# Fitting a nanobody to ribosomal protein uS9

The surface this nanobody covers spans several strands of its target, an adjoining helical region and nearby loops, where arginines lie among uncharged side chains. The target is the small ribosomal subunit protein uS9 of Treponema pallidum.

Target sequence: MKNLGIGTGRRKTAVARVCIRMGNGNVTVNRRDVGAYFPTAEQLRRVREPLFATANERRYDVIVNVYGGGLDGQAGACAHGIARALVRADASNQASLRAGGLLTRDSRMVERKKYGQRGARRRFQFSKR

Starting nanobody: QVQLVESGGGLVQPGGSLRLSCAASGFSISGYEMNWYRQVPGQGLEWVTSILIDGRTHYADSVKGRFTVSRDNPKSTVSLQMNSLKPEDTGVYYCMADDMDDVYDYHWGQGTQVTVSS

Computed backbone of the complex, before any changes:
């Protein structure tokens, strides 16, 4: 049996708290059906993408609490959180999620974050350091 | 030994208050987003509240206005003040530390029981 997974996702200022349970494919966001919460097909596709990529569309019920940012950011945060929860539920999900870029908060931001305390944001000018 | 330990749970009447504590040992919570989840009887784990690295807080709608989370990084502790408790708040409360940059770097506590019953 696969374990339940819990993950947090972020996109811009949006944050999504994701719990997944054994179920039959229900996805709720802030106590509403995902289709009622996200008005556009693109946002819905974004949120469901990690479930589709791992062939888990009907295996789990997914409960999301999301806050901050706009709806596009929230959809991204949900996708990121669902992906992290899926890896934590079953490590075999990692390969397809990593290949799709679904385990990173923002692909544009990933390379900049490699320079975190010494990189583009907070460069040290210390030569000996 | 990396460990999170919750305390402060107990039996309380509806309308009462409890204060939960979560103490970390073997690591610093300063690099982690800290979370409270609860296991409600007959349901799965439910997210309750989070406190971010920068101190911002977020709450599930079911607890807004009644619960307050705080963190003390020097003491490696997180507290959850629970006021106006209801029977539906009954459950096992878990503290969880989450590293947003490493999907495998997370830690769960063992839980503390909260029972709200008249």

Every structure and every effect on binding here is computed rather than measured. Residues are numbered sequentially along each chain, without an antibody numbering scheme. Each round makes one or more mutations in the incumbent, the best binder so far, and is judged against it.

## CDR3 and the helix arginines

Round 1 makes Asp98Tyr in CDR3, and the predicted verdict on binding is much worsened. The binder's Asp98 forms salt bridges with target Arg84 and Arg88, a helical turn apart. With tyrosine there, no reliable binding pose emerges. A bulky neutral ring is probably a poor substitute for a carboxylate that serves both arginines.

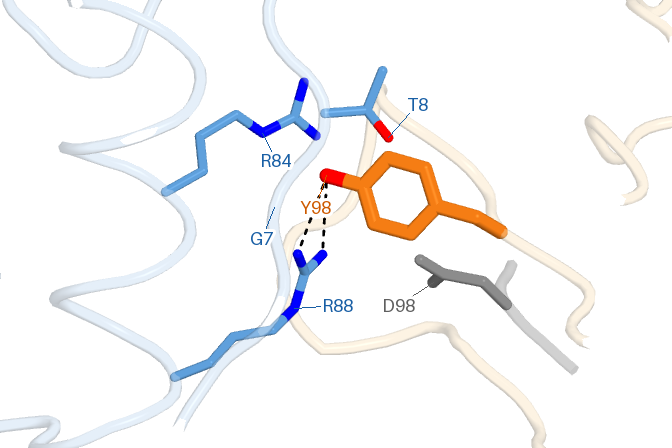
Asp98Tyr near target Arg84 and Arg88, with the old side chain in gray, the new one in orange and target residues in blue. Here and below, any dashes link polar atoms that lie close in one sampled model; the text follows the consensus of the predictions, so the two can differ.

If Asp98Tyr and Met100Gln are made together, as in round 2, the nanobody is expected to bind far worse. Its Met100 normally rests against target Thr8, Arg10 and Arg84, linking strand and helix. The variant cannot be placed with confidence, but Asp98Tyr alone has that effect, so we learn only that glutamine offers no rescue.

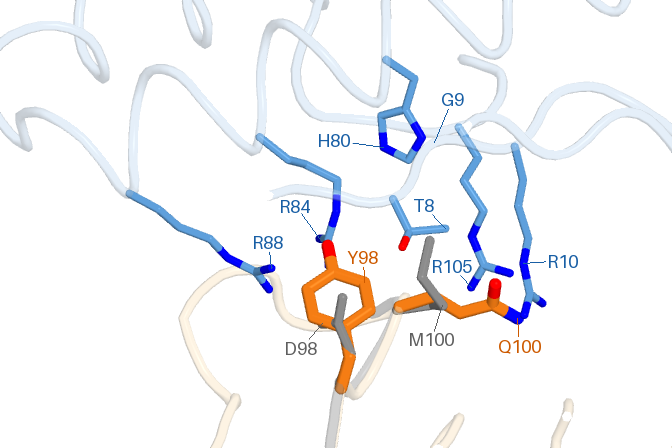
Asp98Tyr and Met100Gln laid onto the earlier pose, near target Thr8, Arg10, Arg84 and Arg88.

## CDR2 and the strand face

Round 3 brings Ser50Asp and Leu52Tyr in CDR2, giving a predicted better binder than the incumbent. At binder position 50, a hydrogen bond to target Arg17 becomes a salt bridge with added packing. The binder's Leu52 only grazes target Arg10 and Arg17, whereas Tyr52 lies against Arg10 and Val15.

The pose shifts, costing binder Glu33 its salt bridge to target Arg17 and binder Trp47 its contact with target Asn65. The new charge pairing and packing plausibly outweigh these losses, though neither mutation can be credited alone. Both are carried forward.

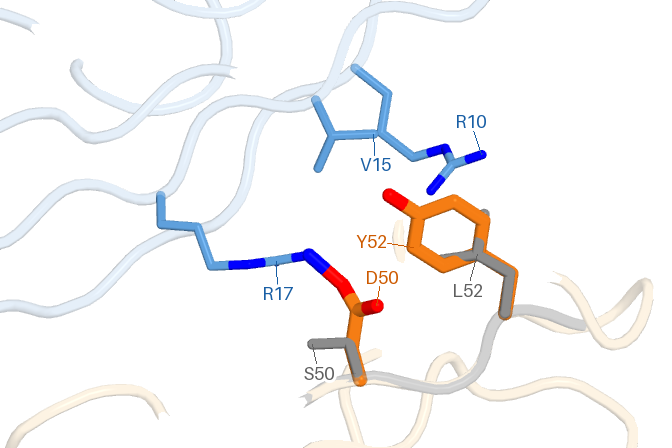
Ser50Asp and Leu52Tyr beside target Arg10, Val15 and Arg17, with the old binder laid onto the new pose.

## Along CDR3 and across to CDR2

For round 4, consider Val103Phe in CDR3, which is predicted to weaken binding sharply. The binder's Val103 nestles among target Arg84, Val87 and Arg88, with a backbone hydrogen bond to Arg88. The mutant has no dependable pose, suggesting that a phenyl ring is too large where the loop runs so close to the helix.

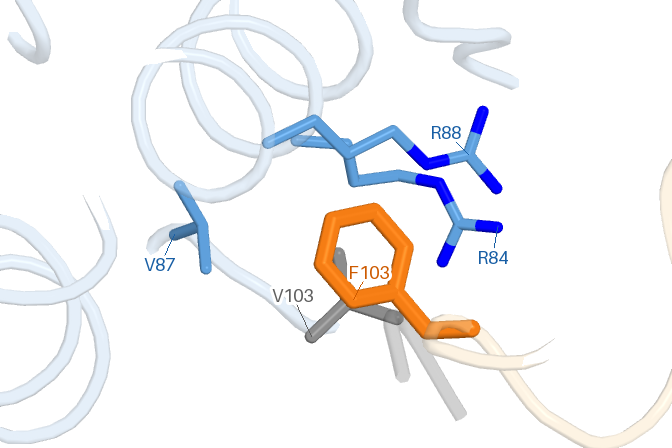
Val103Phe against target Arg84, Val87 and Arg88.

According to the modelling, round 5's Asp50Asn and Asp101Trp greatly decrease binding. In the incumbent, Asp50 pairs with target Arg17, while Asp101 in CDR3 pairs with target Arg105 and touches Val110. The variant finds no convincing placement. Removing two acids from a basic interface is a likely cause, though their shares cannot be separated from each other or from tryptophan's bulk.

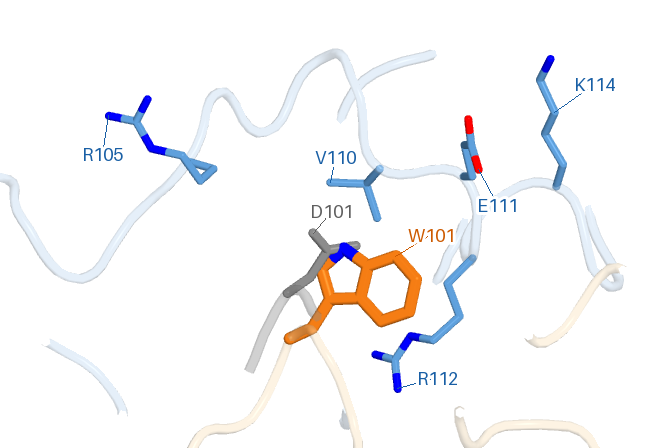
Asp101Trp near target Arg105, Val110 and Lys114.

For Asp50Glu, Ile53Thr, Asp99Glu and Asp101Glu in round 6, predicted binding is lower. The binder's Glu50 reaches both target Arg10 and Arg17, and its position 53 makes no lasting contact before or after. Binder Glu99 keeps a backbone hydrogen bond to target Arg84 but loses the aspartate's salt bridge and packing with Lys114. Binder Glu101 merely brushes target Arg105, and in the shifted pose binder Tyr52 leaves target Val15.

Charge is unchanged, so the longer acids may simply fit CDR3 less well. The round 3 design remains the incumbent.

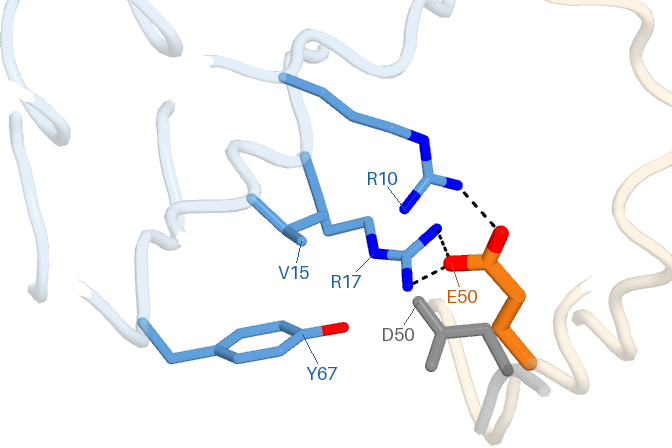
Asp50Glu among target Arg10, Val15, Arg17 and Tyr67.

Round 7 makes Tyr104Thr in CDR3, and the computed verdict on binding is improved. The binder's Tyr104 leans on target Val87 and Gln94 and hydrogen bonds to the latter, while threonine scarcely reaches Gln94. These local losses do not explain the gain. The pose also moves: binder Tyr52 loses target Val15, but binder Asp50 gains a salt bridge to target Arg10. Perhaps the smaller residue lets the whole nanobody settle more favorably. Thr104 joins the incumbent.

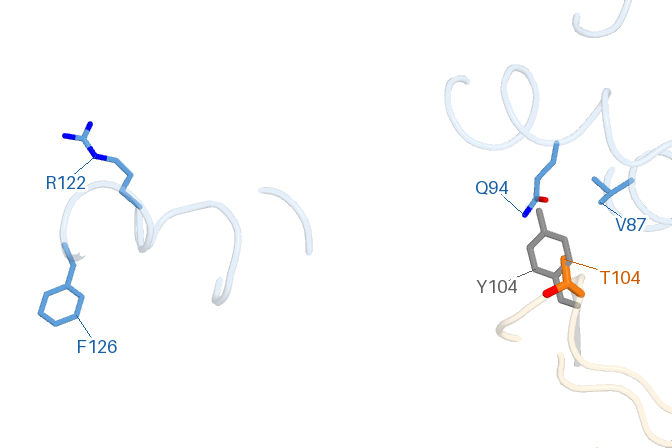
Tyr104Thr beside target Val87 and Gln94.

## Around target Arg10 and Arg84

If Tyr52Met is made, as in round 8, the nanobody is expected to bind about equally well. Its Tyr52 both packs against target Arg10 and hydrogen bonds to it. Methionine keeps only the packing, in a shifted pose, so the hydrogen bond appears dispensable. The incumbent keeps tyrosine.

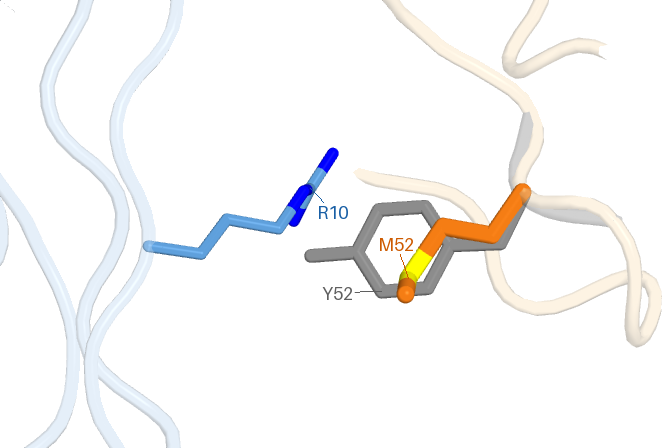
Tyr52Met beside target Arg10, with the old binder laid onto the new pose.

Round 9 brings Asp98Ser and Asp99Asn, giving a predicted far poorer binder than the incumbent. Beforehand, binder Asp98 bridges target Arg84 and Arg88, while binder Asp99 holds Arg84 only by a backbone hydrogen bond. Afterwards, no pose is trustworthy. Given round 1, the lost charge at position 98 is the stronger suspect, and this time added bulk cannot be blamed.

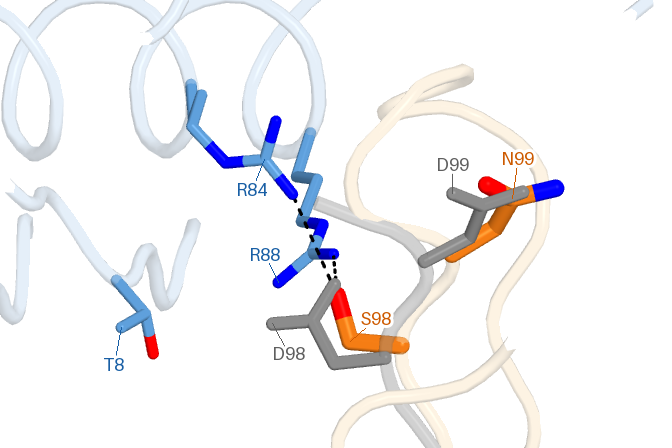
Asp98Ser and Asp99Asn near target Thr8, Arg84 and Arg88.

For round 10, consider Met100Tyr, which worsens modelled binding. The ring keeps methionine's contact with target Arg10, and the backbone bond to Arg84 survives, but packing moves from target Thr8 and Arg84 to His80 and Arg105. As the pose shifts, target Arg17 loses a hydrogen bond from binder Asn35 and packing from binder Asp50. Flexible methionine seems to fit between strand and helix better than a rigid ring, and it stays.

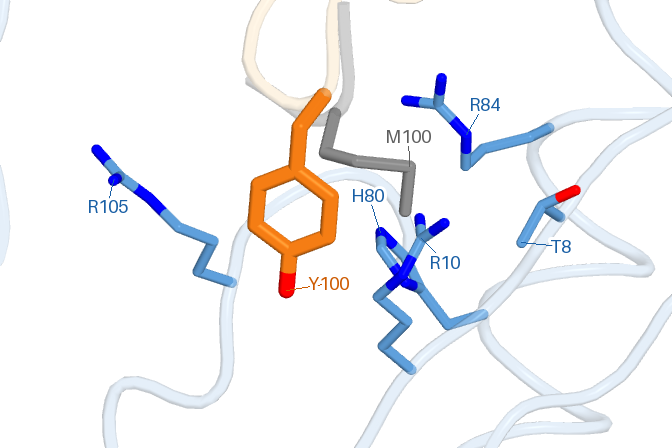
Met100Tyr among target Thr8, Arg10, His80, Arg84 and Arg105.

According to the modelling, round 11's Tyr52Glu leaves binding essentially unaffected. The pose adjusts, and a salt bridge to target Arg10 replaces tyrosine's hydrogen bond and packing. Arginine offers both a charged tip and a hydrocarbon stem, which may be why such different partners serve comparably. The incumbent is unchanged.

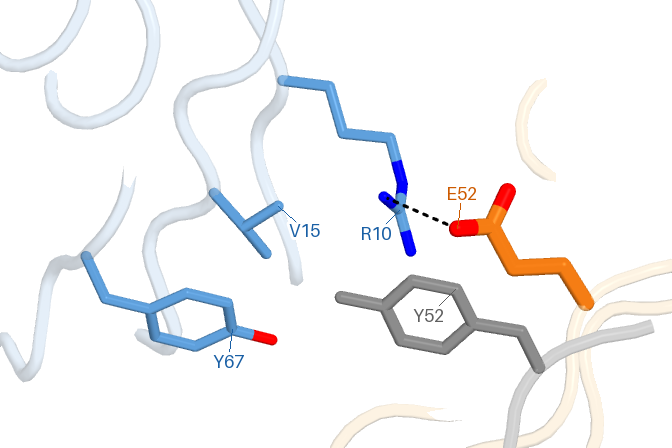
Tyr52Glu near target Arg10, Val15 and Tyr67.

For Glu33Ser, Asp50Thr, Tyr52Lys and Asp98Trp in round 12, predicted binding is far lower. The binder gives up the acids that pair with target Arg10 (Glu33, in CDR1), with Arg10 and Arg17 (Asp50), and with Arg84 and Arg88 (Asp98). It also puts a positive lysine where tyrosine meets target Arg10. No credible pose results, probably because the charges no longer complement the target, though no single mutation can be blamed.

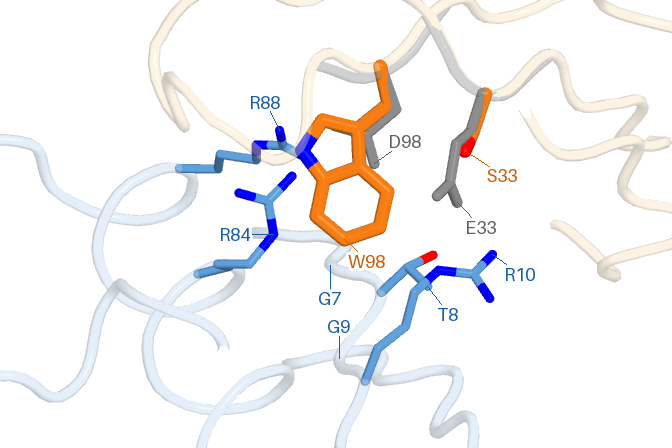
Glu33Ser and Asp98Trp laid onto the earlier pose, near target Arg10, Arg84 and Arg88.

## The rim and centre of the interface

Round 13 makes Asp102Tyr in CDR3, and the predicted verdict on binding is worsened. The binder's Asp102 has only a glancing contact with target Arg84. In a shifted pose, tyrosine lies against target Lys114 and hydrogen bonds to its backbone, while binder Val103 gains target Leu103. The added contacts do not explain the decline, although losing a negative charge near a basic surface might. Asp102 stays.

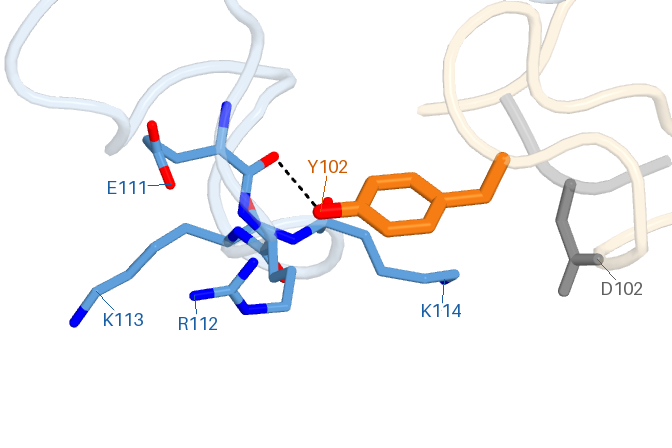
Asp102Tyr beside target Glu111, Arg112, Lys113 and Lys114.

If Tyr106His is made in CDR3, as in round 14, the nanobody is expected to bind worse. Both rings rest on target Arg88, so the contacts leave the cause open. Tyrosine may offer the arginine a broader aromatic face, and it is retained.

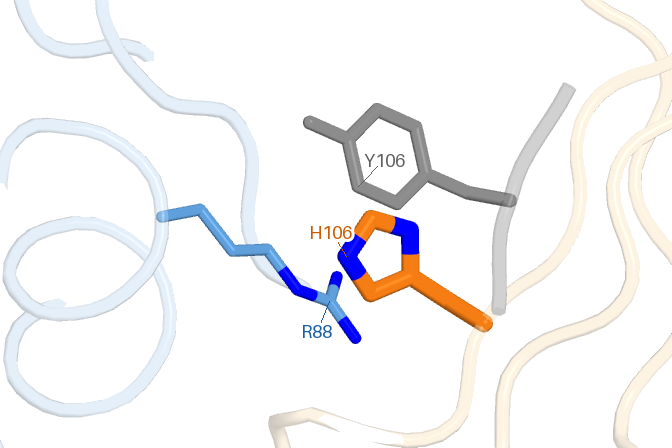
Tyr106His against target Arg88.

Round 15 brings Tyr52Met, His58Gly, Asp99Asn and Val103Ala, giving a predicted better binder than the incumbent. In CDR2, Met52 packs against target Arg10 without tyrosine's hydrogen bond, and Gly58 gives up histidine's contact with target Tyr67. In CDR3, Asn99 preserves the backbone bond to target Arg84. Binder Ala103 still touches target Arg84 and Val87 and keeps the backbone bond to Arg88, but no longer packs against it. Target Arg17 also loses its hydrogen bond from binder Asn35 and packing from binder Asp50.

These losses do not account for the gain. Tyr52Met alone is neutral in round 8, which points to the other mutations or to the combination. All four are carried forward.

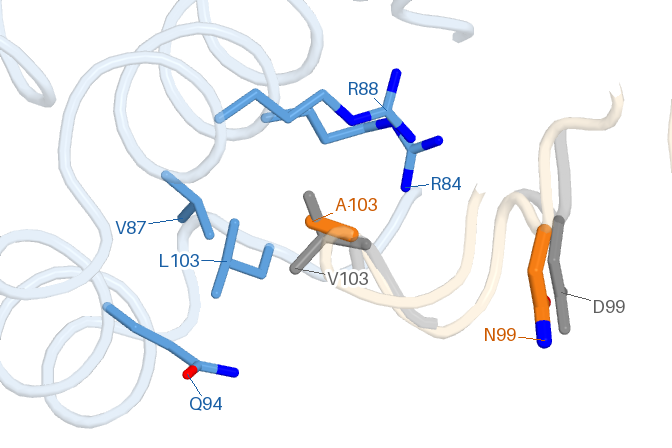
Asp99Asn and Val103Ala near target Arg84, Val87 and Arg88.

For round 16, consider Glu33Asp, Asp98Asn, Asp102Glu and Tyr106Asn, which together severely worsen modelled binding. In the incumbent, Glu33 packs and pairs with target Arg10, Asp98 bridges target Arg84 and Arg88, Asp102 skims target Arg84, and Tyr106 covers target Arg88. The variant cannot be reliably positioned. Neutralizing binder position 98 fits the earlier pattern, but the other mutations may contribute, and none is kept.

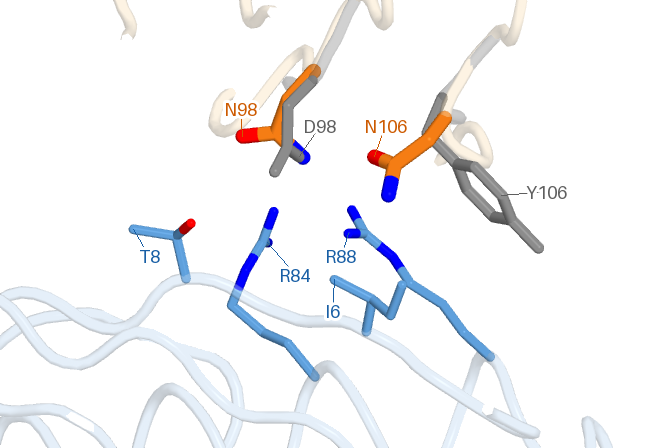
Asp98Asn and Tyr106Asn laid onto the earlier pose, near target Ile6, Thr8, Arg84 and Arg88.

## The interface as a whole

The best design is that of round 15, predicted to bind far better than the start and with a confidently modelled interface. It carries Ser50Asp, Leu52Met, His58Gly, Asp99Asn, Val103Ala and Tyr104Thr.

Final nanobody: QVQLVESGGGLVQPGGSLRLSCAASGFSISGYEMNWYRQVPGQGLEWVTDIMIDGRTGYADSVKGRFTVSRDNPKSTVSLQMNSLKPEDTGVYYCMADNMDDATDYHWGQGTQVTVSS

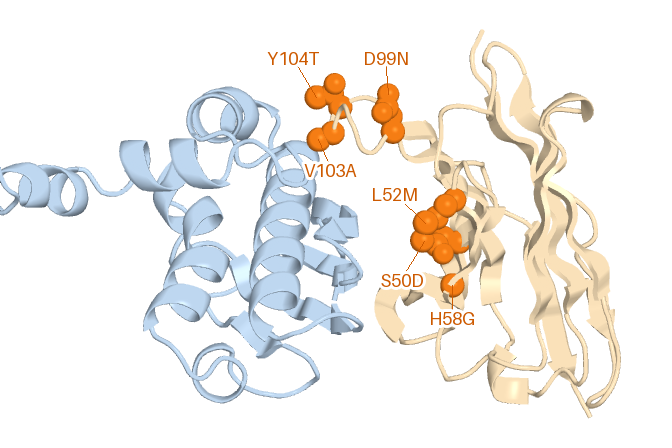
The final complex, with the target in pale blue, the binder in pale orange and side chains that differ from the start as orange spheres.

The predictions favor a binder whose acids meet the target's arginines: Glu33 for target Arg10, Asp50 for target Arg10 and Arg17, Asp101 for target Arg105, and above all Asp98 for target Arg84 and Arg88. Every variant lacking Asp98 fares far worse, although only tyrosine is tested there alone.

Around these charges, they favor flexible Met100 between strand and helix, a small residue at binder position 103, threonine over tyrosine at 104, and Tyr106 against target Arg88. Binder position 52 accepts tyrosine, methionine or glutamate beside target Arg10, and position 99 can make its backbone bond as a neutral asparagine. Framework Tyr37, Leu45 and Trp108 cover target Ile6, and Trp47 lies on target Arg17, though none is varied.

The predictions argue against stripping away the paired acids, lengthening several aspartates at once, or placing large rings at binder positions 98, 100, 102 and 103.